# Shaping a minibinder against the kinase RsbW

## The target and its site

Our target was RsbW, a serine/threonine-protein kinase from Pseudonocardiaceae.

Target sequence: MTETQSEVSVEDEPRAPNNVEVRVAANLEQLSVLRAVAAHIAMREDFDLDAIADLKMAVDEVCSTLIMRATPGSTLTCRFQANGNDITVQATVLSDSDSTPSRESFGWRVLTTLTDTVNTWIAPASADPGGYLTHIELVKRRGSASG

We began with a minibinder of 63 residues in three helices.

Starting sequence: MDKEEFKRELRRRIREAIRNRSPKSLRELMEFILRYSGGDDPEEWLDRLRRFFEEEDRRRRRR

The two are predicted to dock like this:
Amino acid sequence: MTETQSEVSVEDEPRAPNNVEVRVAANLEQLSVLRAVAAHIAMREDFDLDAIADLKMAVDEVCSTLIMRATPGSTLTCRFQANGNDITVQATVLSDSDSTPSRESFGWRVLTTLTDTVNTWIAPASADPGGYLTHIELVKRRGSASG
Amino acid sequence: MDKEEFKRELRRRIREAIRNRSPKSLRELMEFILRYSGGDDPEEWLDRLRRFFEEEDRRRRRR
Repeated sequence: MTETQSEVSVEDEPRAPNNVEVRVAANLEQLSVLRAVAAHIAMREDFDLDAIADLKMAVDEVCSTLIMRATPGSTLTCRFQANGNDITVQATVLSDSDSTPSRESFGWRVLTTLTDTVNTWIAPASADPGGYLTHIELVKRRGSASG
Repeated sequence: MDKEEFKRELRRRIREAIRNRSPKSLRELMEFILRYSGGDDPEEWLDRLRRFFEEEDRRRRRR
């Protein structure tokens, strides 16, 4: 009368969330740090070399765009989230502008070429009256849009 | 050149420039962008691209 194991563990492969948040001064000298983090995460997630190159360039462009709009002295926040088959990058700065970055710039065309999705939006900054949080989010999927 | 062909070619040239870092591949990328940018002003992006490569070279360069 040995008991029979009928439970198949549903928690058999817990993976820690692969979230990385980087906060840097909003200036162009910090771009090399952000590119290095992007490359590391993509390598850790087994993206191929072409996808890693695409992501590094895309992160550079997103962060450059936000830095140029950022309130002087503010912080650029980049959040990297790995979800199995894709990497999401969400970047944010504080800005005085109530408009989103242009979707018609050459830089935006580069983003749409190198990534699978890219979006931008703003929200009022609750802690900074008259300021706005400007967001750009991109998604890079393993082995897709790169052809 | 249609839009899909432009994207495909742009992607190929960006990857080549990053992978090889040769002055020739960078010049070819920049010439392609200037020729086919279609009314956009790519010069700010090209300046960012130059800085990208300069920073990568500086990290590797000894004296």

The site on RsbW was mostly helical. It offered the hydrophobic side chains of Met57, Phe106, Val110 and Leu114, along with acidic Asp50, Asp54 and Glu61 and basic Arg35, Lys56 and Arg109.

All structures and outcomes here were computed rather than measured. At each step a script edited the best design so far, which I'll call the reference.

## Charged contacts across the site

Step 1 brought D40S and E55K, and the binder was predicted to underperform the reference. Binder Asp40 had formed a salt bridge with target Arg109, whereas serine found no lasting partner. Binder Glu55 had paired with target Arg35, and lysine turned to target Glu29 instead. Either lost bridge could have mattered.

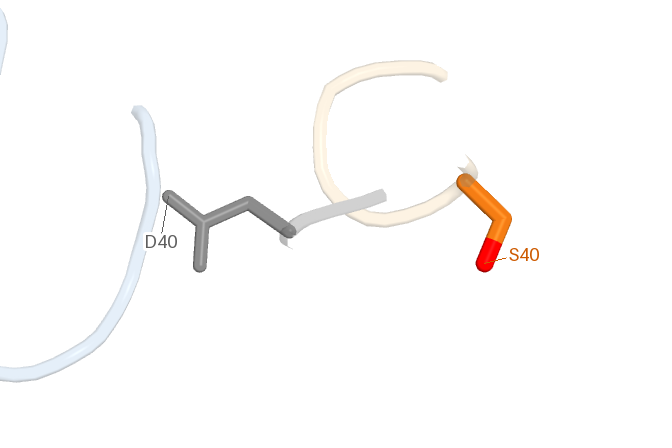
D40S, with the old binder laid onto the new pose, the old side chain gray and the new orange; target residues, blue elsewhere, are too distant to appear. The close-ups each come from a single predicted structure, whose polar contacts are dashed; the description keeps to bonds found in a majority of the models.

In step 2, the K7L and R48S variant seemed, by prediction, to bind far less strongly than the reference. Binder Lys7 had rested against target Thr113, while binder Arg48 had bridged to target Glu61 and touched Ser64. The variant could not be placed reliably, so its contacts were unknown, and neither edit could be singled out.

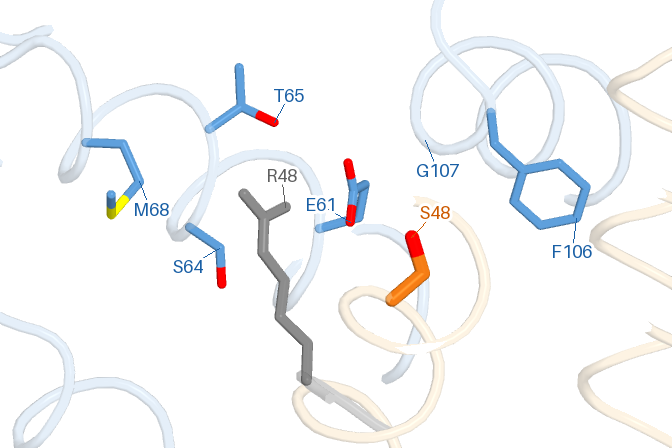
R48S, with the variant laid onto the earlier pose, near target Glu61, Ser64 and Phe106.

For step 3, R21G with D40S, predicted binding strength was higher than for the reference. Glycine removed a positive charge from a binder loop near target Lys56, plausibly easing repulsion, although binder Arg59 now approached that lysine. This time binder Ser40 replaced its predecessor's salt bridge with a hydrogen bond to target Arg109 and lay against Phe106. D40S had now appeared in both a loss and a gain, so its own effect was unclear. Both edits were carried forward.

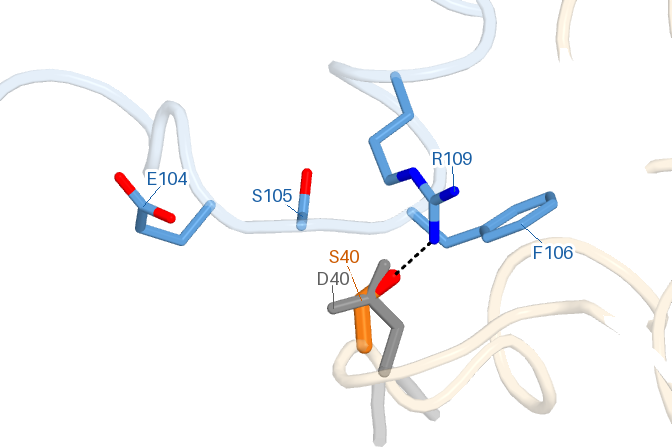
D40S beside target Glu104, Ser105, Phe106 and Arg109.

## Where the third helix meets the target

Step 4 was P42V, computed as a probable improvement. Near the start of the binder's third helix, valine leaned on target Phe106 as proline had. Binder Asp41 gained a hydrogen bond to that residue's backbone, while binder Ser37 and Ser40 lost theirs to target Arg109, and Ser40 left the aromatic ring. Perhaps a compact side chain without proline's constraint let the helix settle better. Val42 joined the reference.

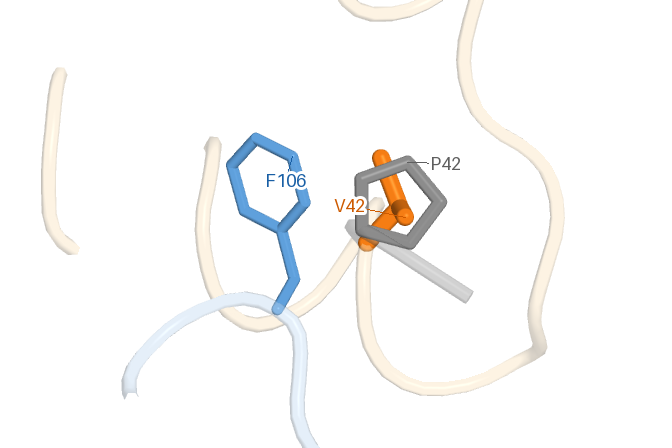
P42V next to target Phe106.

Carrying R48T in step 5, the binder was predicted to fall short of the reference. Its long arginine had reached from the third helix to form a salt bridge with target Glu61, while threonine only grazed target Asp60, Glu61 and Ser64. This single edit suggested that the position needed reach, positive charge or both.

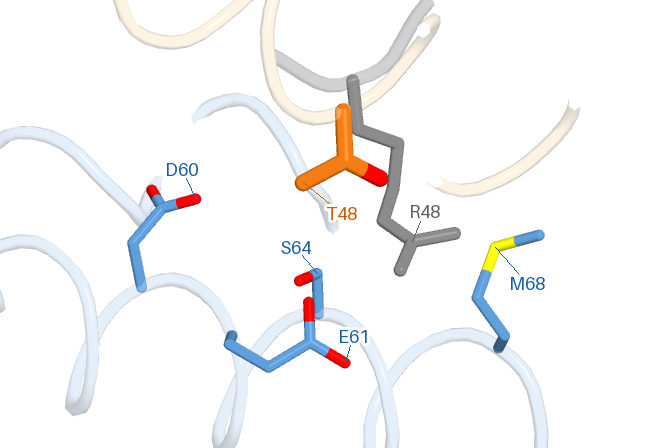
R48T among target Asp60, Glu61, Ser64 and Met68.

Step 6 combined L10N and R48E, and modelled binding appeared much weaker than the reference's. In the binder's first helix, Leu10 had sat against target Thr113, and binder Arg48 had paired with target Glu61. No dependable arrangement emerged for the variant. A polar group on a hydrophobic face and an acid facing an acid could both have hurt.

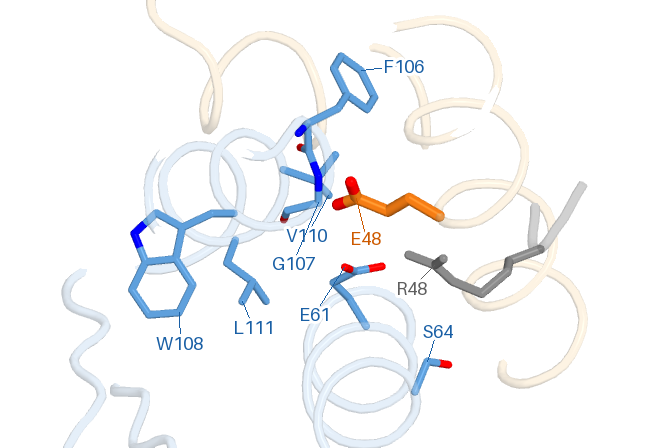
R48E, with the variant laid onto the earlier pose, near target Glu61, Ser64, Phe106 and Val110.

## Around target Phe106

With I33A, step 7, predicted binding strength looked level with the reference. In the binder's second helix, alanine still touched target Phe106, as isoleucine had. Binder Leu10 also picked up target Val110, and binder Phe52 met target Lys56. The extra bulk appeared dispensable, but without a gain the reference kept Ile33.

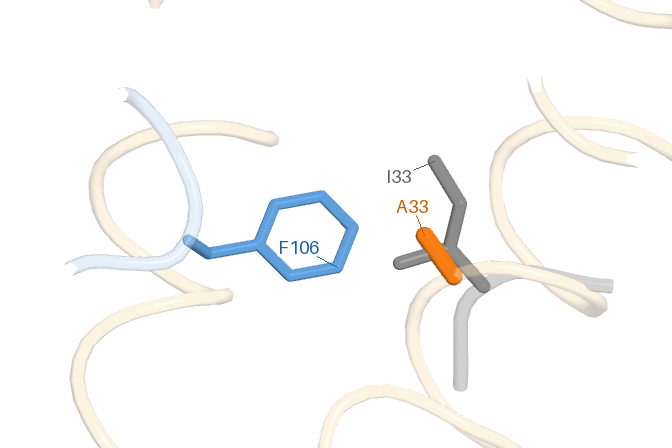
I33A beside target Phe106.

Step 8, S37W, was a probable wash in the predictions. The binder's loop serine had touched target Phe106, and tryptophan spread across Ser105, Phe106 and Arg109. Further contacts appeared elsewhere, including binder Phe53 with target Met57. Covering more surface brought no evident advantage, and the serine stayed.

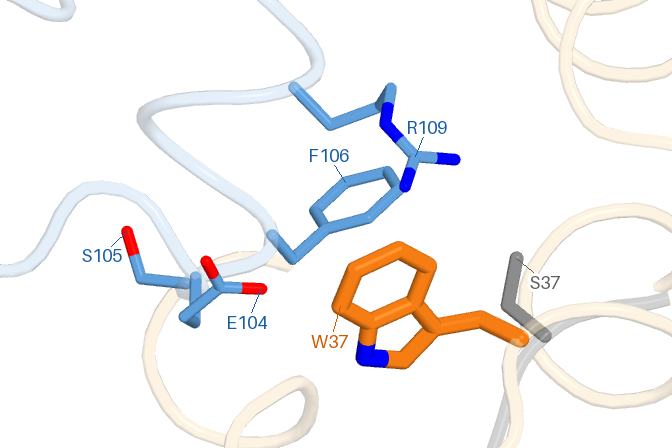
S37W with target Glu104, Ser105, Phe106 and Arg109.

## Along the first and third helices

In step 9, the binder carrying R59T was predicted to match the reference. Binder Arg59, late in the third helix, had no persistent target contact in this comparison, and neither did threonine. That fitted a peripheral position, and the edit was left behind.

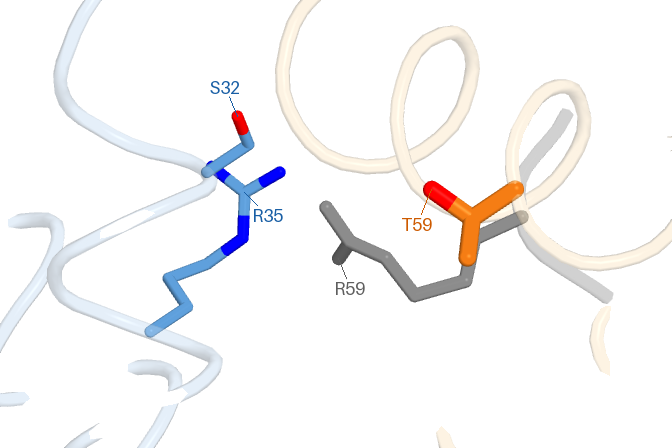
R59T near target Ser32 and Arg35.

The R11Y and R15L variant of step 10 seemed to bind far less strongly than the reference in the computation. Binder Arg11 had hydrogen-bonded to the backbone of target Thr113, and binder Arg15 had bridged target Asp50 and Asp54. Tyrosine instead bonded to target Asp54 and lay against Met57 and Leu114, while leucine found no steady partner.

The binder also shifted, and its Leu10, Ile14 and Ile18 lost contact with target Thr113, Leu114 and Ala53, respectively. New contacts, including a bridge from binder Lys7 to target Asp54, apparently did not compensate. I would infer that one or both arginines had held the first helix in register.

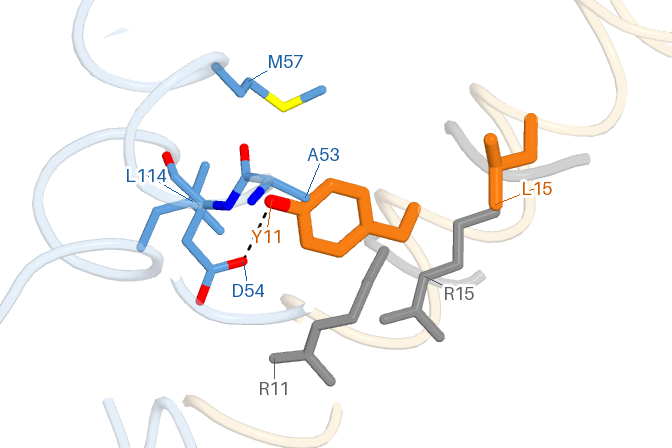
R11Y and R15L, with the old binder laid onto the new pose, near target Ala53, Asp54, Met57 and Leu114.

For V42F, step 11, expected binding strength was far lower than for the reference. Both side chains met target Phe106, and binder Phe53 even gained contact with target Met57, so the contacts did not explain the drop. Possibly a spot that accommodated valine was too tight for an aromatic ring.

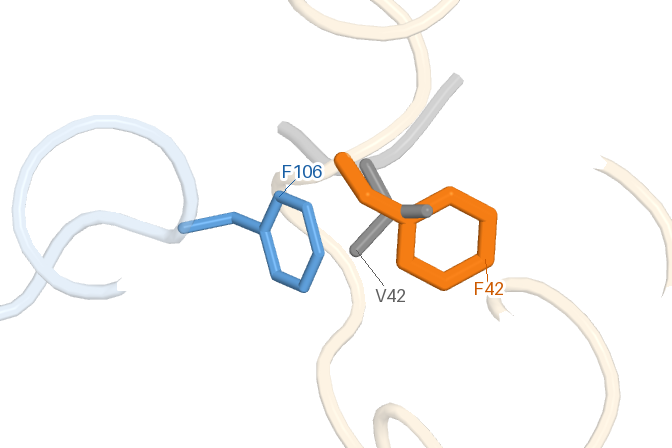
V42F next to target Phe106.

## The rim at target Arg109 and the binder's outer surface

Step 12 paired K3E with R63Q: by prediction, a probable improvement. Early in the first helix, binder Lys3 had lacked a stable partner, whereas glutamate formed a salt bridge with target Arg109. Binder Lys7 also gained a hydrogen bond to target Thr112. The binder's last residue held no lasting contact as arginine or glutamine. The new charge pair offered a plausible explanation, though neither edit was tested alone. Both entered the reference.

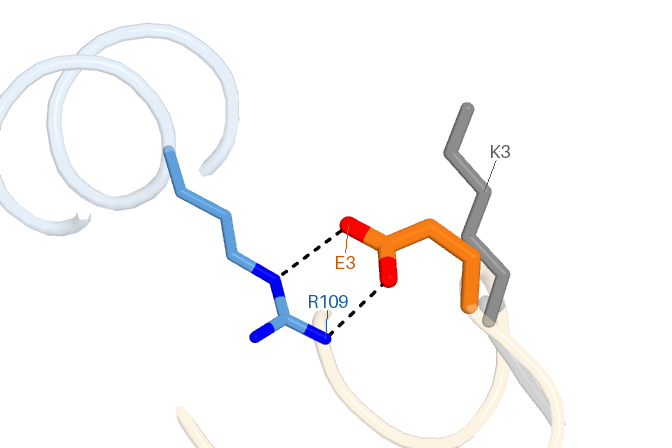
K3E beside target Arg109.

With P23L and G39I in step 13, the binder was predicted to underperform that reference. Neither position, one opening the second helix and the other in the following loop, engaged the target before or after. Yet two of the reference's hydrogen bonds disappeared, from binder Ser37 to target Arg109 and from binder Asp41 to the backbone of target Phe106. That suggested an indirect effect.

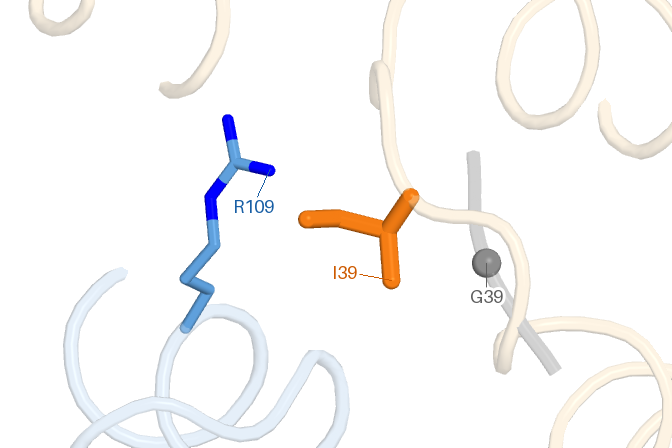
G39I near target Arg109.

In step 14, the E54F variant seemed, as modelled, to bind about as strongly as the reference. Neither glutamate nor phenylalanine at this third-helix position kept hold of the target, so the ring presumably had nothing to add. The reference was unchanged.

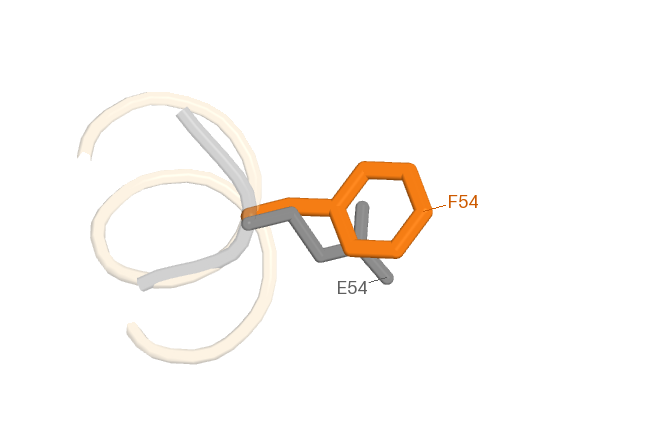
E54F, with no target residue close enough to be drawn.

## The hydrophobic patch, the second helix and its loop

For step 15, I14M with G39I, computed binding strength was far below the reference's. In the first helix, binder Ile14 had touched both target Met57 and Leu114, while methionine kept only Met57. Binder position 39 again made no steady contact, and the bond from binder Ser37 to target Arg109 was lost. Branched isoleucine may have filled the patch better than flexible methionine, though I14M was never tried alone.

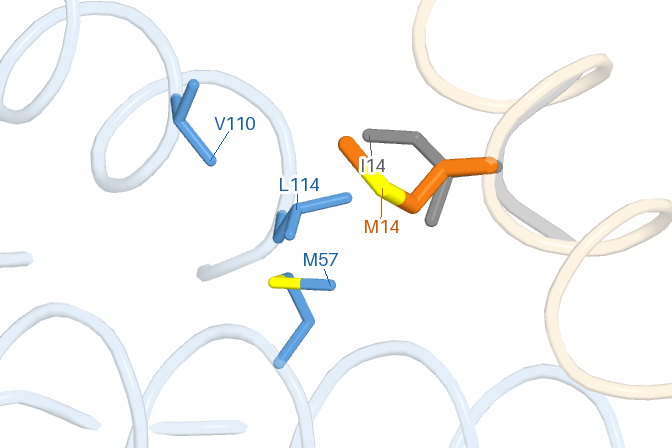
I14M among target Met57, Val110 and Leu114.

Step 16 was G39I alone, predicted as a probable impairment. Neither residue engaged the target directly, but binder Ser37 and Asp41 lost their hydrogen bonds to target Arg109 and Phe106. Glycine permits backbone turns that isoleucine resists, so the loop may have depended on that freedom. This edit could account for the loss in step 13, and it implied that I14M had deepened the loss in step 15.

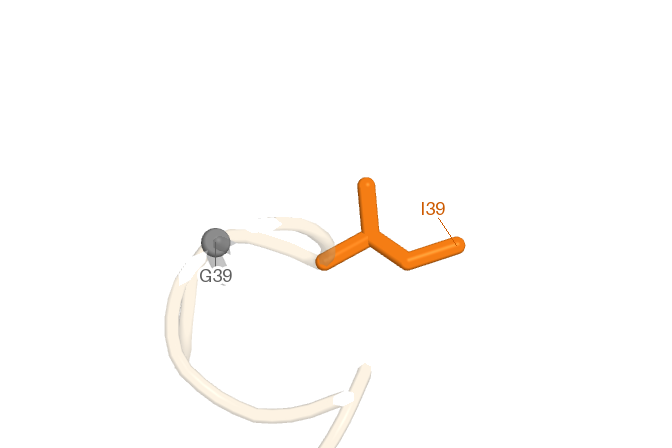
G39I, with no target residue near enough to appear.

Carrying R35K and G39I in step 17, the binder was expected to bind less well than the reference. The binder's own Arg35, in its second helix, had no regular target contact, and neither did lysine or either residue at position 39. Binder Ser37 again lost its bond to target Arg109. The conservative swap evidently did not rescue the loop edit.

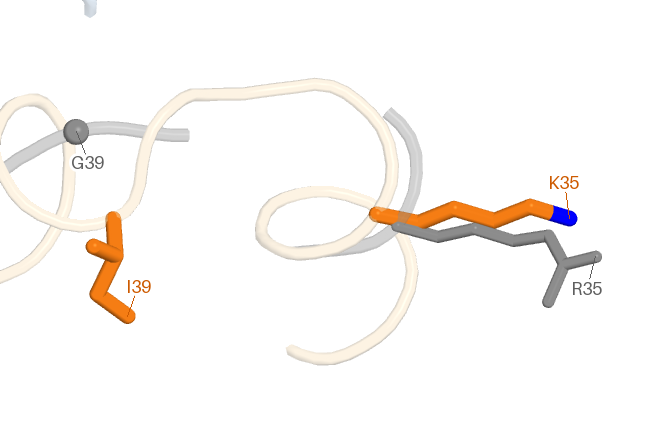
R35K and G39I, with no target residue within drawing distance.

In step 18, the K24R variant seemed, by prediction, to bind about as strongly as the reference. This second-helix position kept its positive charge and had no steady target partner in either form, which fitted the neutral result. The edit was not retained.

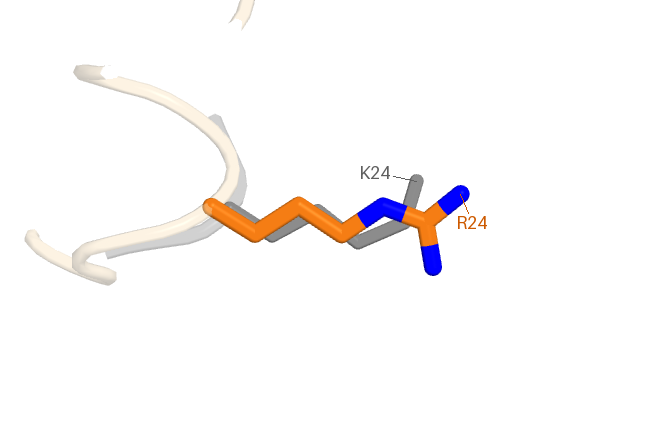
K24R, with no target residue close enough to be shown.

## The whole interface

The best design was the one from step 12, carrying K3E, R21G, D40S, P42V and R63Q. It was predicted to bind far better than the start, and its interface was modelled with confidence.

Final sequence: MDEEEFKRELRRRIREAIRNGSPKSLRELMEFILRYSGGSDVEEWLDRLRRFFEEEDRRRRRQ

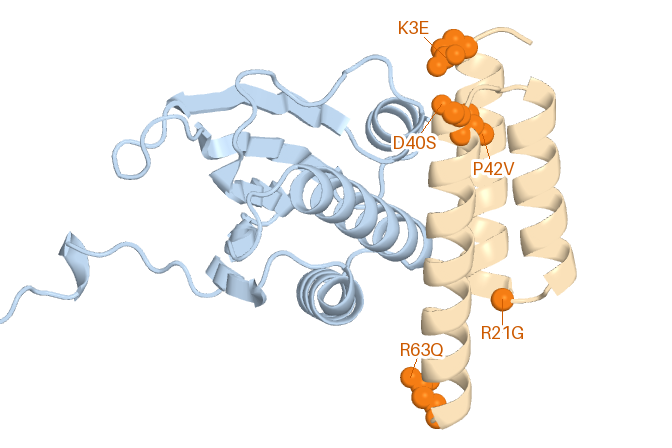
The final complex, with the target pale blue, the binder pale orange and side chains that differ from the start as orange spheres.

So what did this target want? On the binder's first helix, the predictions favored aliphatic Leu10, Ile14 and Ile18 against target Thr113, Leu114, Met57 and Ala53. Beside them, they favored binder Arg11 at the backbone of target Thr113 and binder Arg15 at target Asp50 and Asp54, although these arginines were only tested together.

On the third helix, they favored compact Val42 against target Phe106 and long, positive Arg48 opposite target Glu61. Binder Trp45, Leu49 and Phe52 supplied further packing, and binder Glu55 and Glu56 paired with target Arg35, but none was edited alone. In paired edits, the predictions also favored an acid at binder position 3, facing target Arg109, and removal of the positive charge at binder position 21, near target Lys56.

Extra bulk at binder positions 37 and 54 brought no predicted gain. The predictions argued against an aromatic ring at binder position 42, a short or acidic residue at 48, losing both arginines at 11 and 15, and probably methionine at 14. They also disfavored isoleucine in place of binder Gly39, a residue that seemed to support its neighbors' hydrogen bonds without holding the target itself.